Scientist: The target is phosphohistidine phosphatase SixA from Actinomyces.

Target sequence: MLVRHSKAGHDAPTDLERQLTSKGRTMADELARVLDRRISEIDLLLVSPAARARQTARPLQDRLRTGQVRVEPEIYHHGPHGILGLLEPLPEAVRTVVVVGHEPTVSILAHTLHDTDDDLAGQVSFGVPTATALLLEVTGPWAGLGPQQAHLSEIVTVRR

Starting minibinder sequence: MRFREKNLKTPEEIREEVLEIEKEIFLKLDELDGQYGERERELLEHLPLVTILVHWPTDDLEKARKVYEIALKVYEELNR

Backbone model:
Amino acid sequence: MLVRHSKAGHDAPTDLERQLTSKGRTMADELARVLDRRISEIDLLLVSPAARARQTARPLQDRLRTGQVRVEPEIYHHGPHGILGLLEPLPEAVRTVVVVGHEPTVSILAHTLHDTDDDLAGQVSFGVPTATALLLEVTGPWAGLGPQQAHLSEIVTVRR
Amino acid sequence: MRFREKNLKTPEEIREEVLEIEKEIFLKLDELDGQYGERERELLEHLPLVTILVHWPTDDLEKARKVYEIALKVYEELNR
């Protein structure tokens, strides 16, 4: 699962320190509530070091049973290559991974891995709103991730 | 500009340069914070090919050169 962080403000000393707005916190809570109906647990939660990403991840940890949480710099400014480098070495025992990251990285990665030229491929190619989850089904081992080796099954966006 | 007209002879040399171009593209796009106009959305359509070359390298020199030109075009349009 790939998640774009929730709505953030711009009034911060650095980009890393940009925080969710009050509305962004509400949206992150609602996203976690919706995702609790889609997945039973999170084996590994990979989070960008950006404050807005960590704040989006917190309701997921609080609501869903979460095995391990890792803050990973590769999710911030490293493009799809950074996330792929985190996923490929994962043991097969890790079943459900959630990555909380940024646009356009999450959209480009989802589109690259998706195996079908369908409506969801079209939607993700234009980018996704804040507080959006891209549900991908990986049928092979993590080491076998490649172009068109996963299936984008759902795009979950919360209302503003 | 910064990347143009380098003498890149092997697929791996090309891939390494495309990796650096991809990083600059994603830095620039991240500054936009998802606020894409039509121009940026058209450029996004090319990025899966760039990601593929970077992460799953090829021995095909002509394919690598084609993707390099695409990556340069995207970079140049974003930095106009």

Every structure and binding outcome here comes from computation, not measurement.

What does L47F/H55Y do to the starting binder?

Colleague: It is predicted to impair binding severely, so the starting sequence remains the template. There, binder L47 rests against target I108, and binder H55 touches target L84 while hydrogen bonding to H81 and E88. The variant has no reliable bound structure. Its larger rings may fit poorly, but their effects cannot be separated.

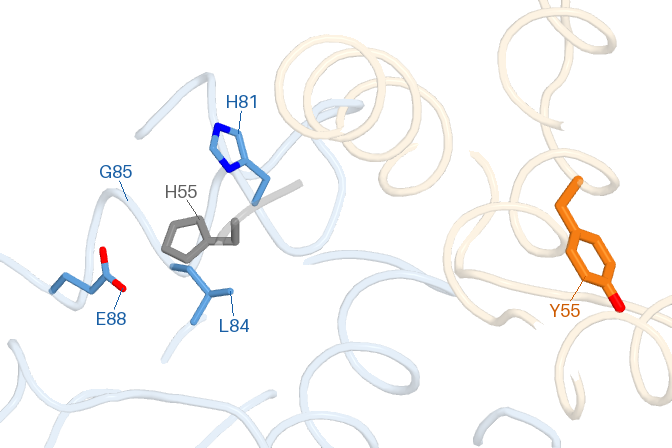
Binder H55Y, overlaid on the template's pose near target H81, L84 and E88, with the old side chain gray, the new one orange and target residues blue. Throughout, dashed lines are the polar contacts of just the one model drawn; the text goes by what most predictions agree on, which may be fewer bonds.

Scientist: How does P48Q/I52W fare?

Colleague: This design is a much poorer predicted binder. In the template's second helix, P48 meets target I108, and I52 sits against target T112 and P147. Both replacements are bulkier and might crowd that surface, although the variant's placement is too uncertain to tell.

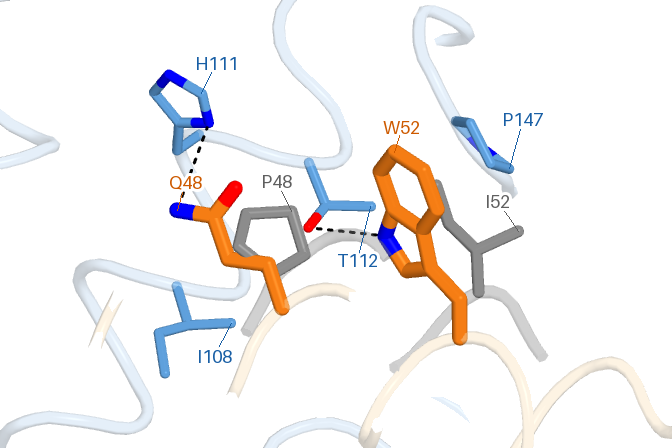
Binder P48Q/I52W beside target I108, H111, T112 and P147.

Scientist: And E5R/L44M?

Colleague: That pair is predicted to improve binding and becomes the template. Binder position 5, in a loop, makes no lasting contact with either side chain. In the second helix, L44 lies against target P104, whereas M44 only grazes P104 and I108. Binder W56 also loses contact with target T112, so the contacts do not explain the gain.

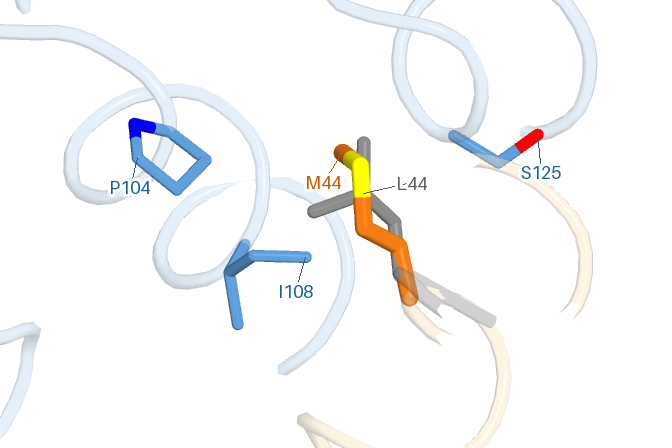
Binder L44M near target P104, I108 and S125.

Scientist: What happens with R41F/P48K?

Colleague: Predicted binding is greatly impaired. Binder F41, in the second helix, keeps the arginine's contact with target F126, but K48 meets target H111 where the proline met I108. Binder I52 loses target T112 and P147, and binder D33 loses its salt bridge to target R18. Such scattered losses suggest that the binder sits differently.

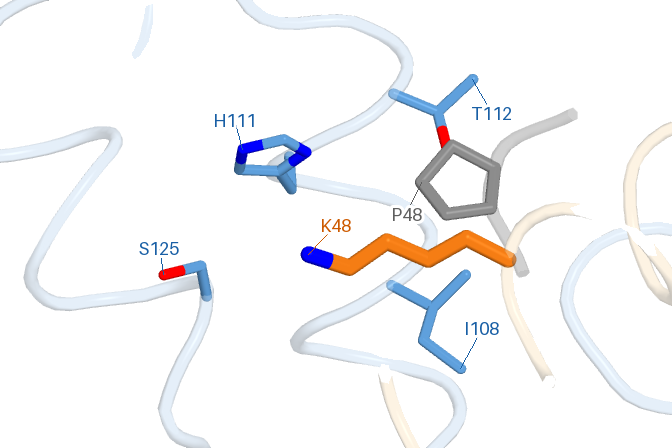
Binder P48K with target I108, H111, T112 and S125.

Scientist: What about L19K/Y36W?

Colleague: It is a far poorer predicted binder. L19, in the binder's first helix, leans on target H81, which the lysine hardly reaches. In the connecting loop, Y36 brushes target E103, P104 and F126, while W36 settles against E103. Binder E45 gains contact with target F126, but binder D33 loses its backbone hydrogen bond to target R4 and its salt bridge to R18. Those polar losses may outweigh the added packing.

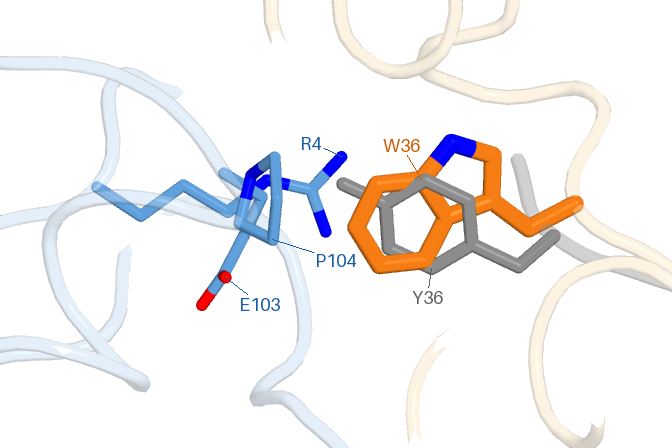
Binder Y36W near target R4, E103 and P104, with the template overlaid on the new pose.

Scientist: How does R15G/I52S compare with the template?

Colleague: It is predicted to impair binding. Glycine removes binder R15's faint contact with target H81 and may destabilize the first helix. Binder S52 only skims target T112 and P147, plausibly because serine is too small and polar to replace isoleucine. New contacts, binder P48 against target H111 and a hydrogen bond from binder W56 to target E88, apparently do not compensate.

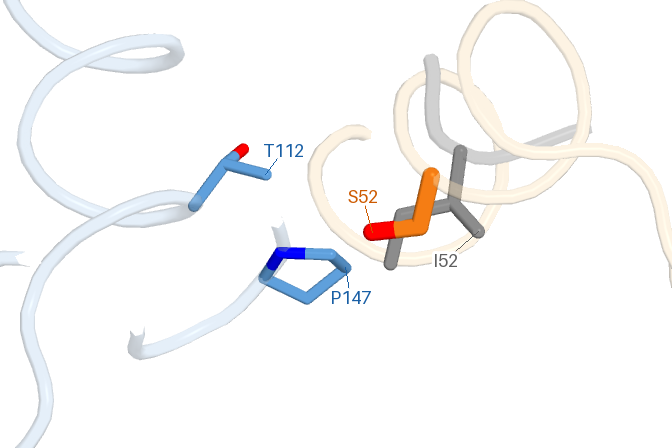
Binder I52S beside target T112 and P147.

Scientist: What is the prediction for Y36R/W56K?

Colleague: The design is a much poorer predicted binder. The template's Y36 touches the target only lightly, but W56, just past the second helix, nestles among target L84, L145, G146 and P147 and hydrogen bonds to the L145 backbone. Lysine probably cannot replace that broad ring, though the variant gives no trustworthy complex and R36 may contribute.

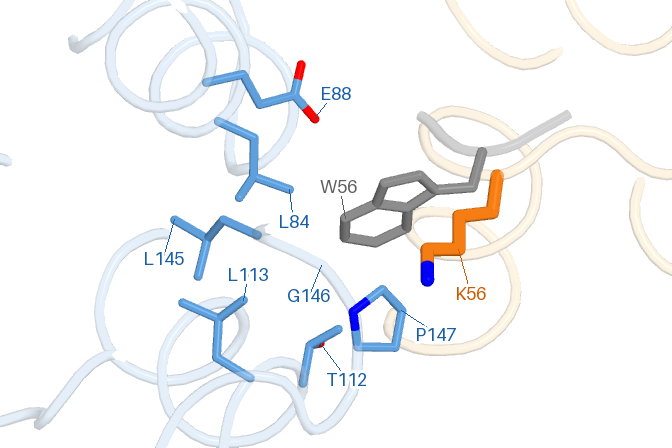
Binder W56K among target L84, L145, G146 and P147.

Scientist: What does D30F/L49E do?

Colleague: It gives a better predicted binder, and both substitutions join the template. Binder D30, in the first helix, touches and hydrogen bonds to target H77 but lies near the like charge of target D15. F30 instead lies against target D15, Y76 and H102. Relief of repulsion is a plausible reason. Binder position 49 has no steady contact before or after, yet its contribution cannot be excluded.

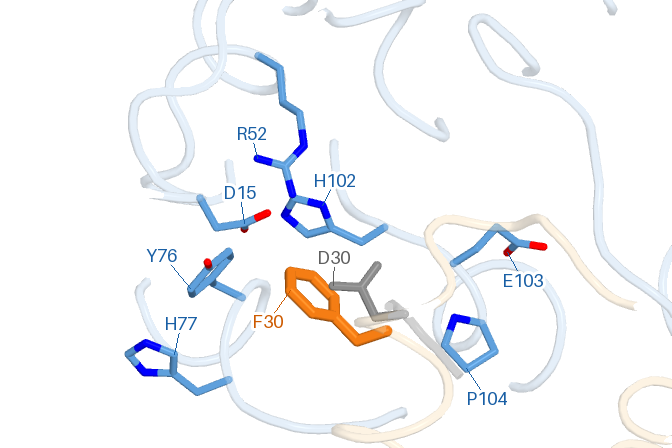
Binder D30F with target D15, Y76, H77 and H102.

Scientist: And L19N/L29F?

Colleague: These are predicted to impair binding sharply. Both leucines belong to the binder's first helix, L19 meeting target H81 and L29 meeting target P104. Asparagine offers less nonpolar surface and phenylalanine needs more room. Either might matter, but the variant cannot be placed reliably.

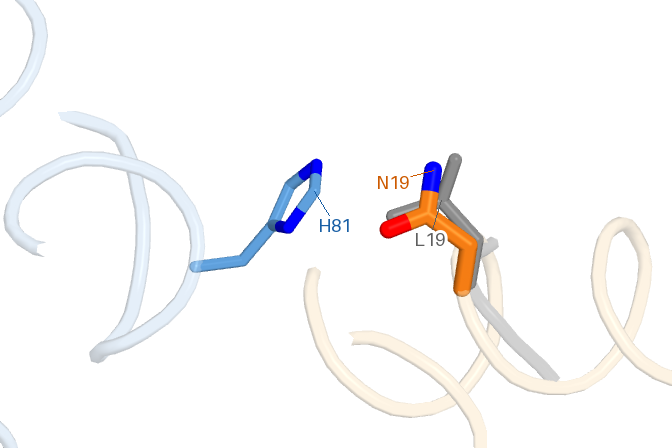
Binder L19N beside target H81, overlaid on the template's pose.

Scientist: How does K23N/W56Y turn out?

Colleague: It is a poorer predicted binder. In the first helix, N23 loses the lysine's slight contact with target H78. Binder Y56 retains target L84, G146, P147 and the hydrogen bond to the L145 backbone, and adds one to E88. However, it lacks the packing against target T112 and L145 that tryptophan has in this template, so the smaller ring may fill the site less well.

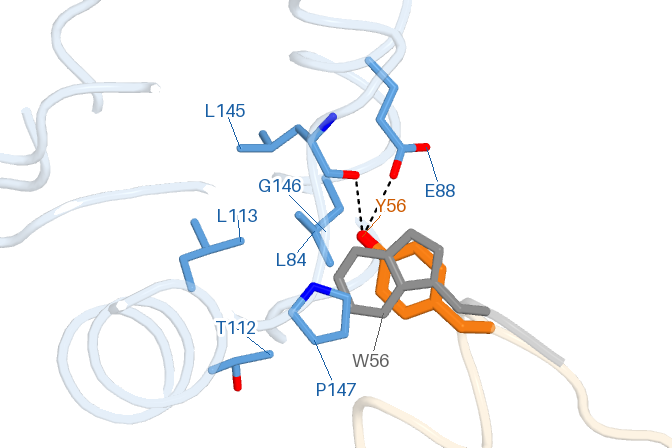
Binder W56Y near target L84, E88, T112 and L145.

Scientist: What if the pair is M44Y/W56Y?

Colleague: Predicted binding is again impaired. Binder M44 rests on target I108 in this template. Y44 keeps that contact, adds target P104, S125, F126 and G127, and hydrogen bonds to E103 and S107. Binder Y56 makes the same trade as before. That shared substitution is a reasonable suspect, though it is not isolated, and extra contacts evidently do not guarantee a better prediction.

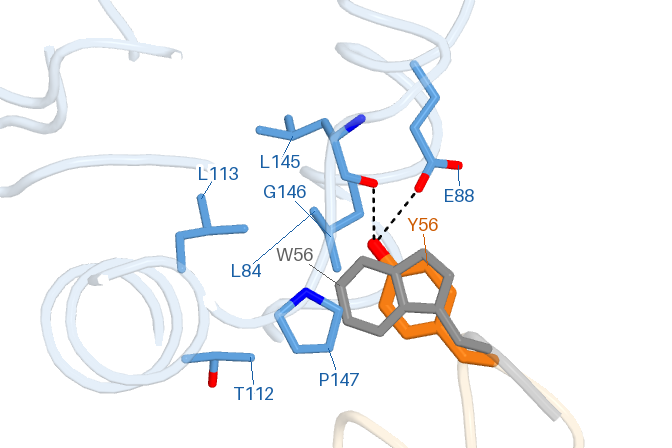
Binder W56Y with target E88, T112, L145 and P147.

Scientist: What comes of F30M/W56F?

Colleague: A far poorer predicted binder, with no dependable bound arrangement. Methionine replaces the binder ring lying against target D15, Y76 and H102. Binder F56 is smaller than tryptophan, and its side chain cannot hydrogen bond to the backbone of target L145. Either change could be responsible.

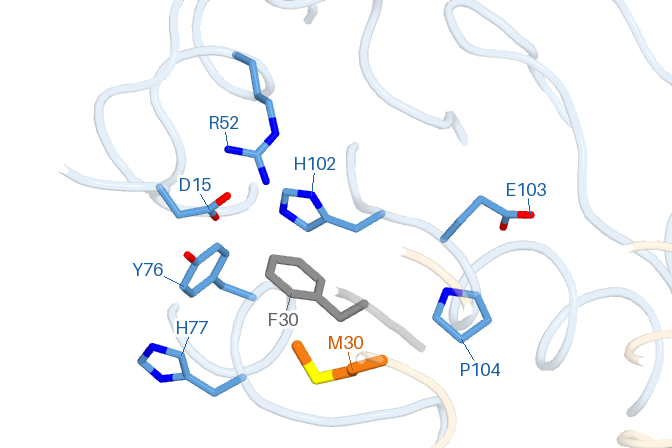
Binder F30M, overlaid on the template's pose near target D15, Y76 and H102.

Scientist: How about P48H/H55I?

Colleague: This design is predicted to impair binding heavily. The template's P48 now fits against target I108, H111 and T112, where histidine may be too large. Isoleucine cannot reproduce binder H55's hydrogen bonds to target H81 and E88. These are inferences from the template, since the variant's position is unresolved.

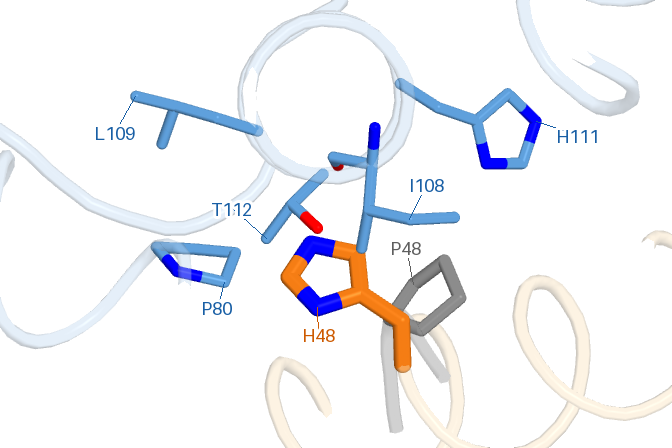
Binder P48H, overlaid on the template's pose beside target I108, H111 and T112.

Scientist: What is the effect of D33S/R41N?

Colleague: It makes a much poorer predicted binder. The template's loop residue D33 forms salt bridges with target R4 and R18, plus a backbone hydrogen bond to R4, and binder R41 lies against target F126. Serine lacks the charge and asparagine the reach, which may explain why no convincing complex emerges.

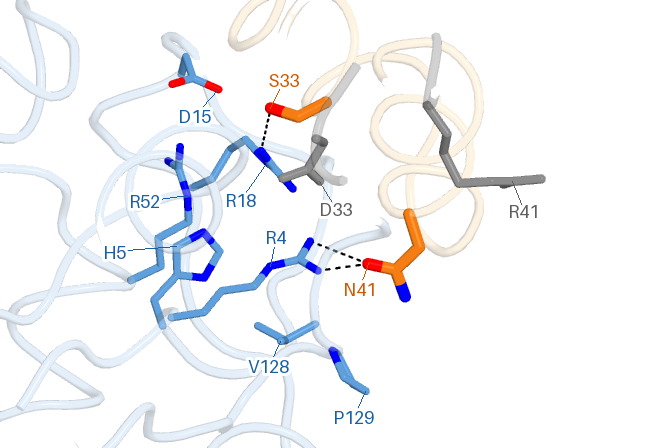
Binder D33S/R41N with target R4, R18, V128 and P129.

Scientist: And D33Y/E45V?

Colleague: Predicted binding is badly impaired here too, and the variant's contacts are uncertain. Tyrosine also removes the negative charge facing target R4 and R18, while valine shortens a second-helix side chain that touches target F126. Both designs altering binder D33 fit a need for its charge, though each carries another substitution.

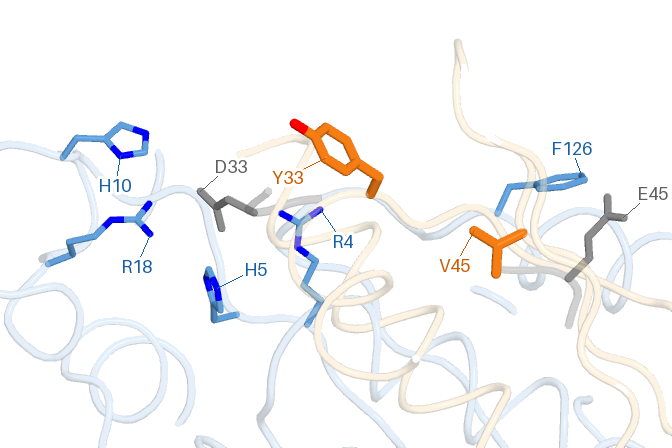
Binder D33Y/E45V, overlaid on the template's pose near target R4, R18 and F126.

Scientist: Where does F30Q/H55G stand?

Colleague: It is a comparable predicted binder, so the template stays. Binder Q30 keeps contact with target H102 and trades packing against D15 and Y76 for a hydrogen bond to the Y76 backbone. Binder G55 gives up the histidine's interactions, apart from grazing target H81. Elsewhere, binder Y36 hydrogen bonds to target E103 and meets F126, binder T51 gains a backbone hydrogen bond to target H81, and binder P48 loses target T112. Gains and losses may cancel.

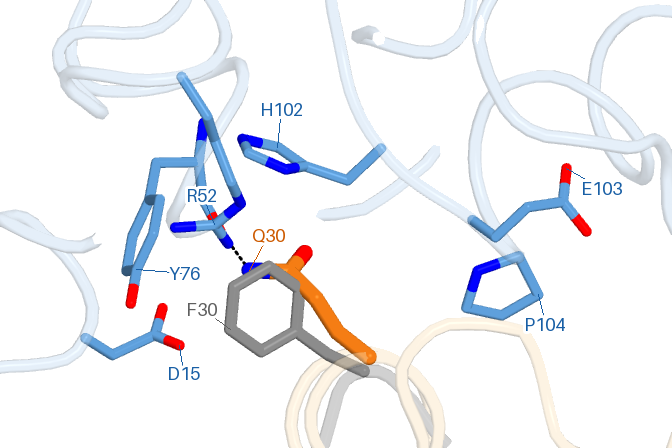
Binder F30Q near target D15, Y76 and H102.

Scientist: What does F30Q/H55N give?

Colleague: It is predicted to improve binding and becomes the template. Binder Q30 again replaces the ring's packing with a hydrogen bond to the target Y76 backbone, while still touching H102. Binder N55 loses target E88 but keeps the hydrogen bond to H81 and contact with H81 and L84. Binder Y36 gains a hydrogen bond to target E103 and binder W56 reaches target L113, while binder M44 and P48 lose target I108 and T112, respectively. Only position 55 differs from the previous design, so asparagine is favored over glycine there, probably because it holds on to target H81 and L84.

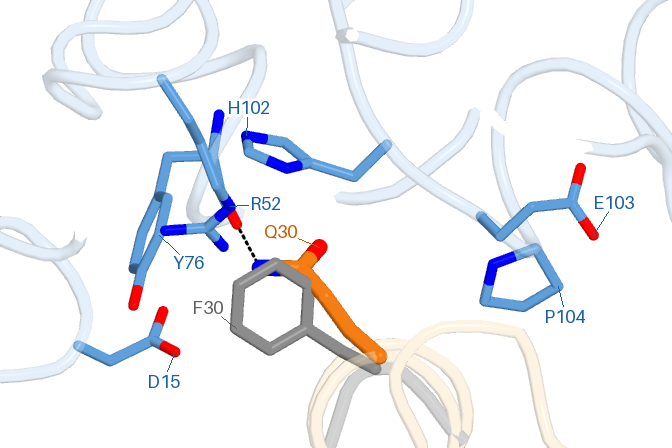
Binder F30Q with target Y76, H102 and E103.

Scientist: Which design is best overall?

Colleague: That one, a far better predicted binder than the start, with a confidently modelled interface. It carries E5R/D30Q/L44M/L49E/H55N.

Final sequence: MRFRRKNLKTPEEIREEVLEIEKEIFLKLQELDGQYGERERELMEHLPEVTILVNWPTDDLEKARKVYEIALKVYEELNR

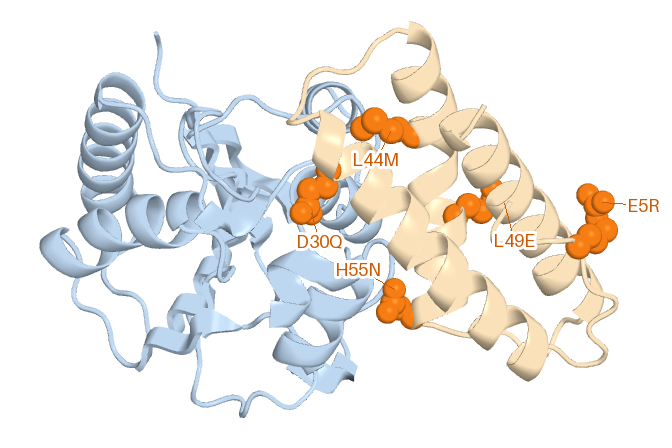
The final complex, with the target pale blue, the binder pale orange and side chains that differ from the start as orange spheres.

Scientist: So what does this target want from a binder?

Colleague: The predictions favor nonpolar packing bordered by well-placed polar groups, though paired substitutions leave most individual preferences tentative. The binder's first helix sets L19 against target H81, L29 against P104, and F26, which is never varied, across P80, P104 and I108. Its second helix covers target I108, T112 and P147 with L47, a compact P48 and a branched, nonpolar I52. Tryptophan looks best at binder position 56, combining broad packing with a hydrogen bond to the target L145 backbone.

Around these, the predictions favor an acidic binder residue at 33 facing target R4 and R18, a neutral one such as glutamine at 30 near target D15 and Y76, and a small hydrogen-bonding side chain at 55 for target H81. Binder Y36 bonds to target E103 and joins the binder's long R41 and E45 side chains against target F126.

They disfavor designs that remove the charge at binder position 33, enlarge 48, shrink 56, or put polar residues at 19 or 52. Extra hydrogen bonds are no assurance of better predicted binding when existing packing is lost.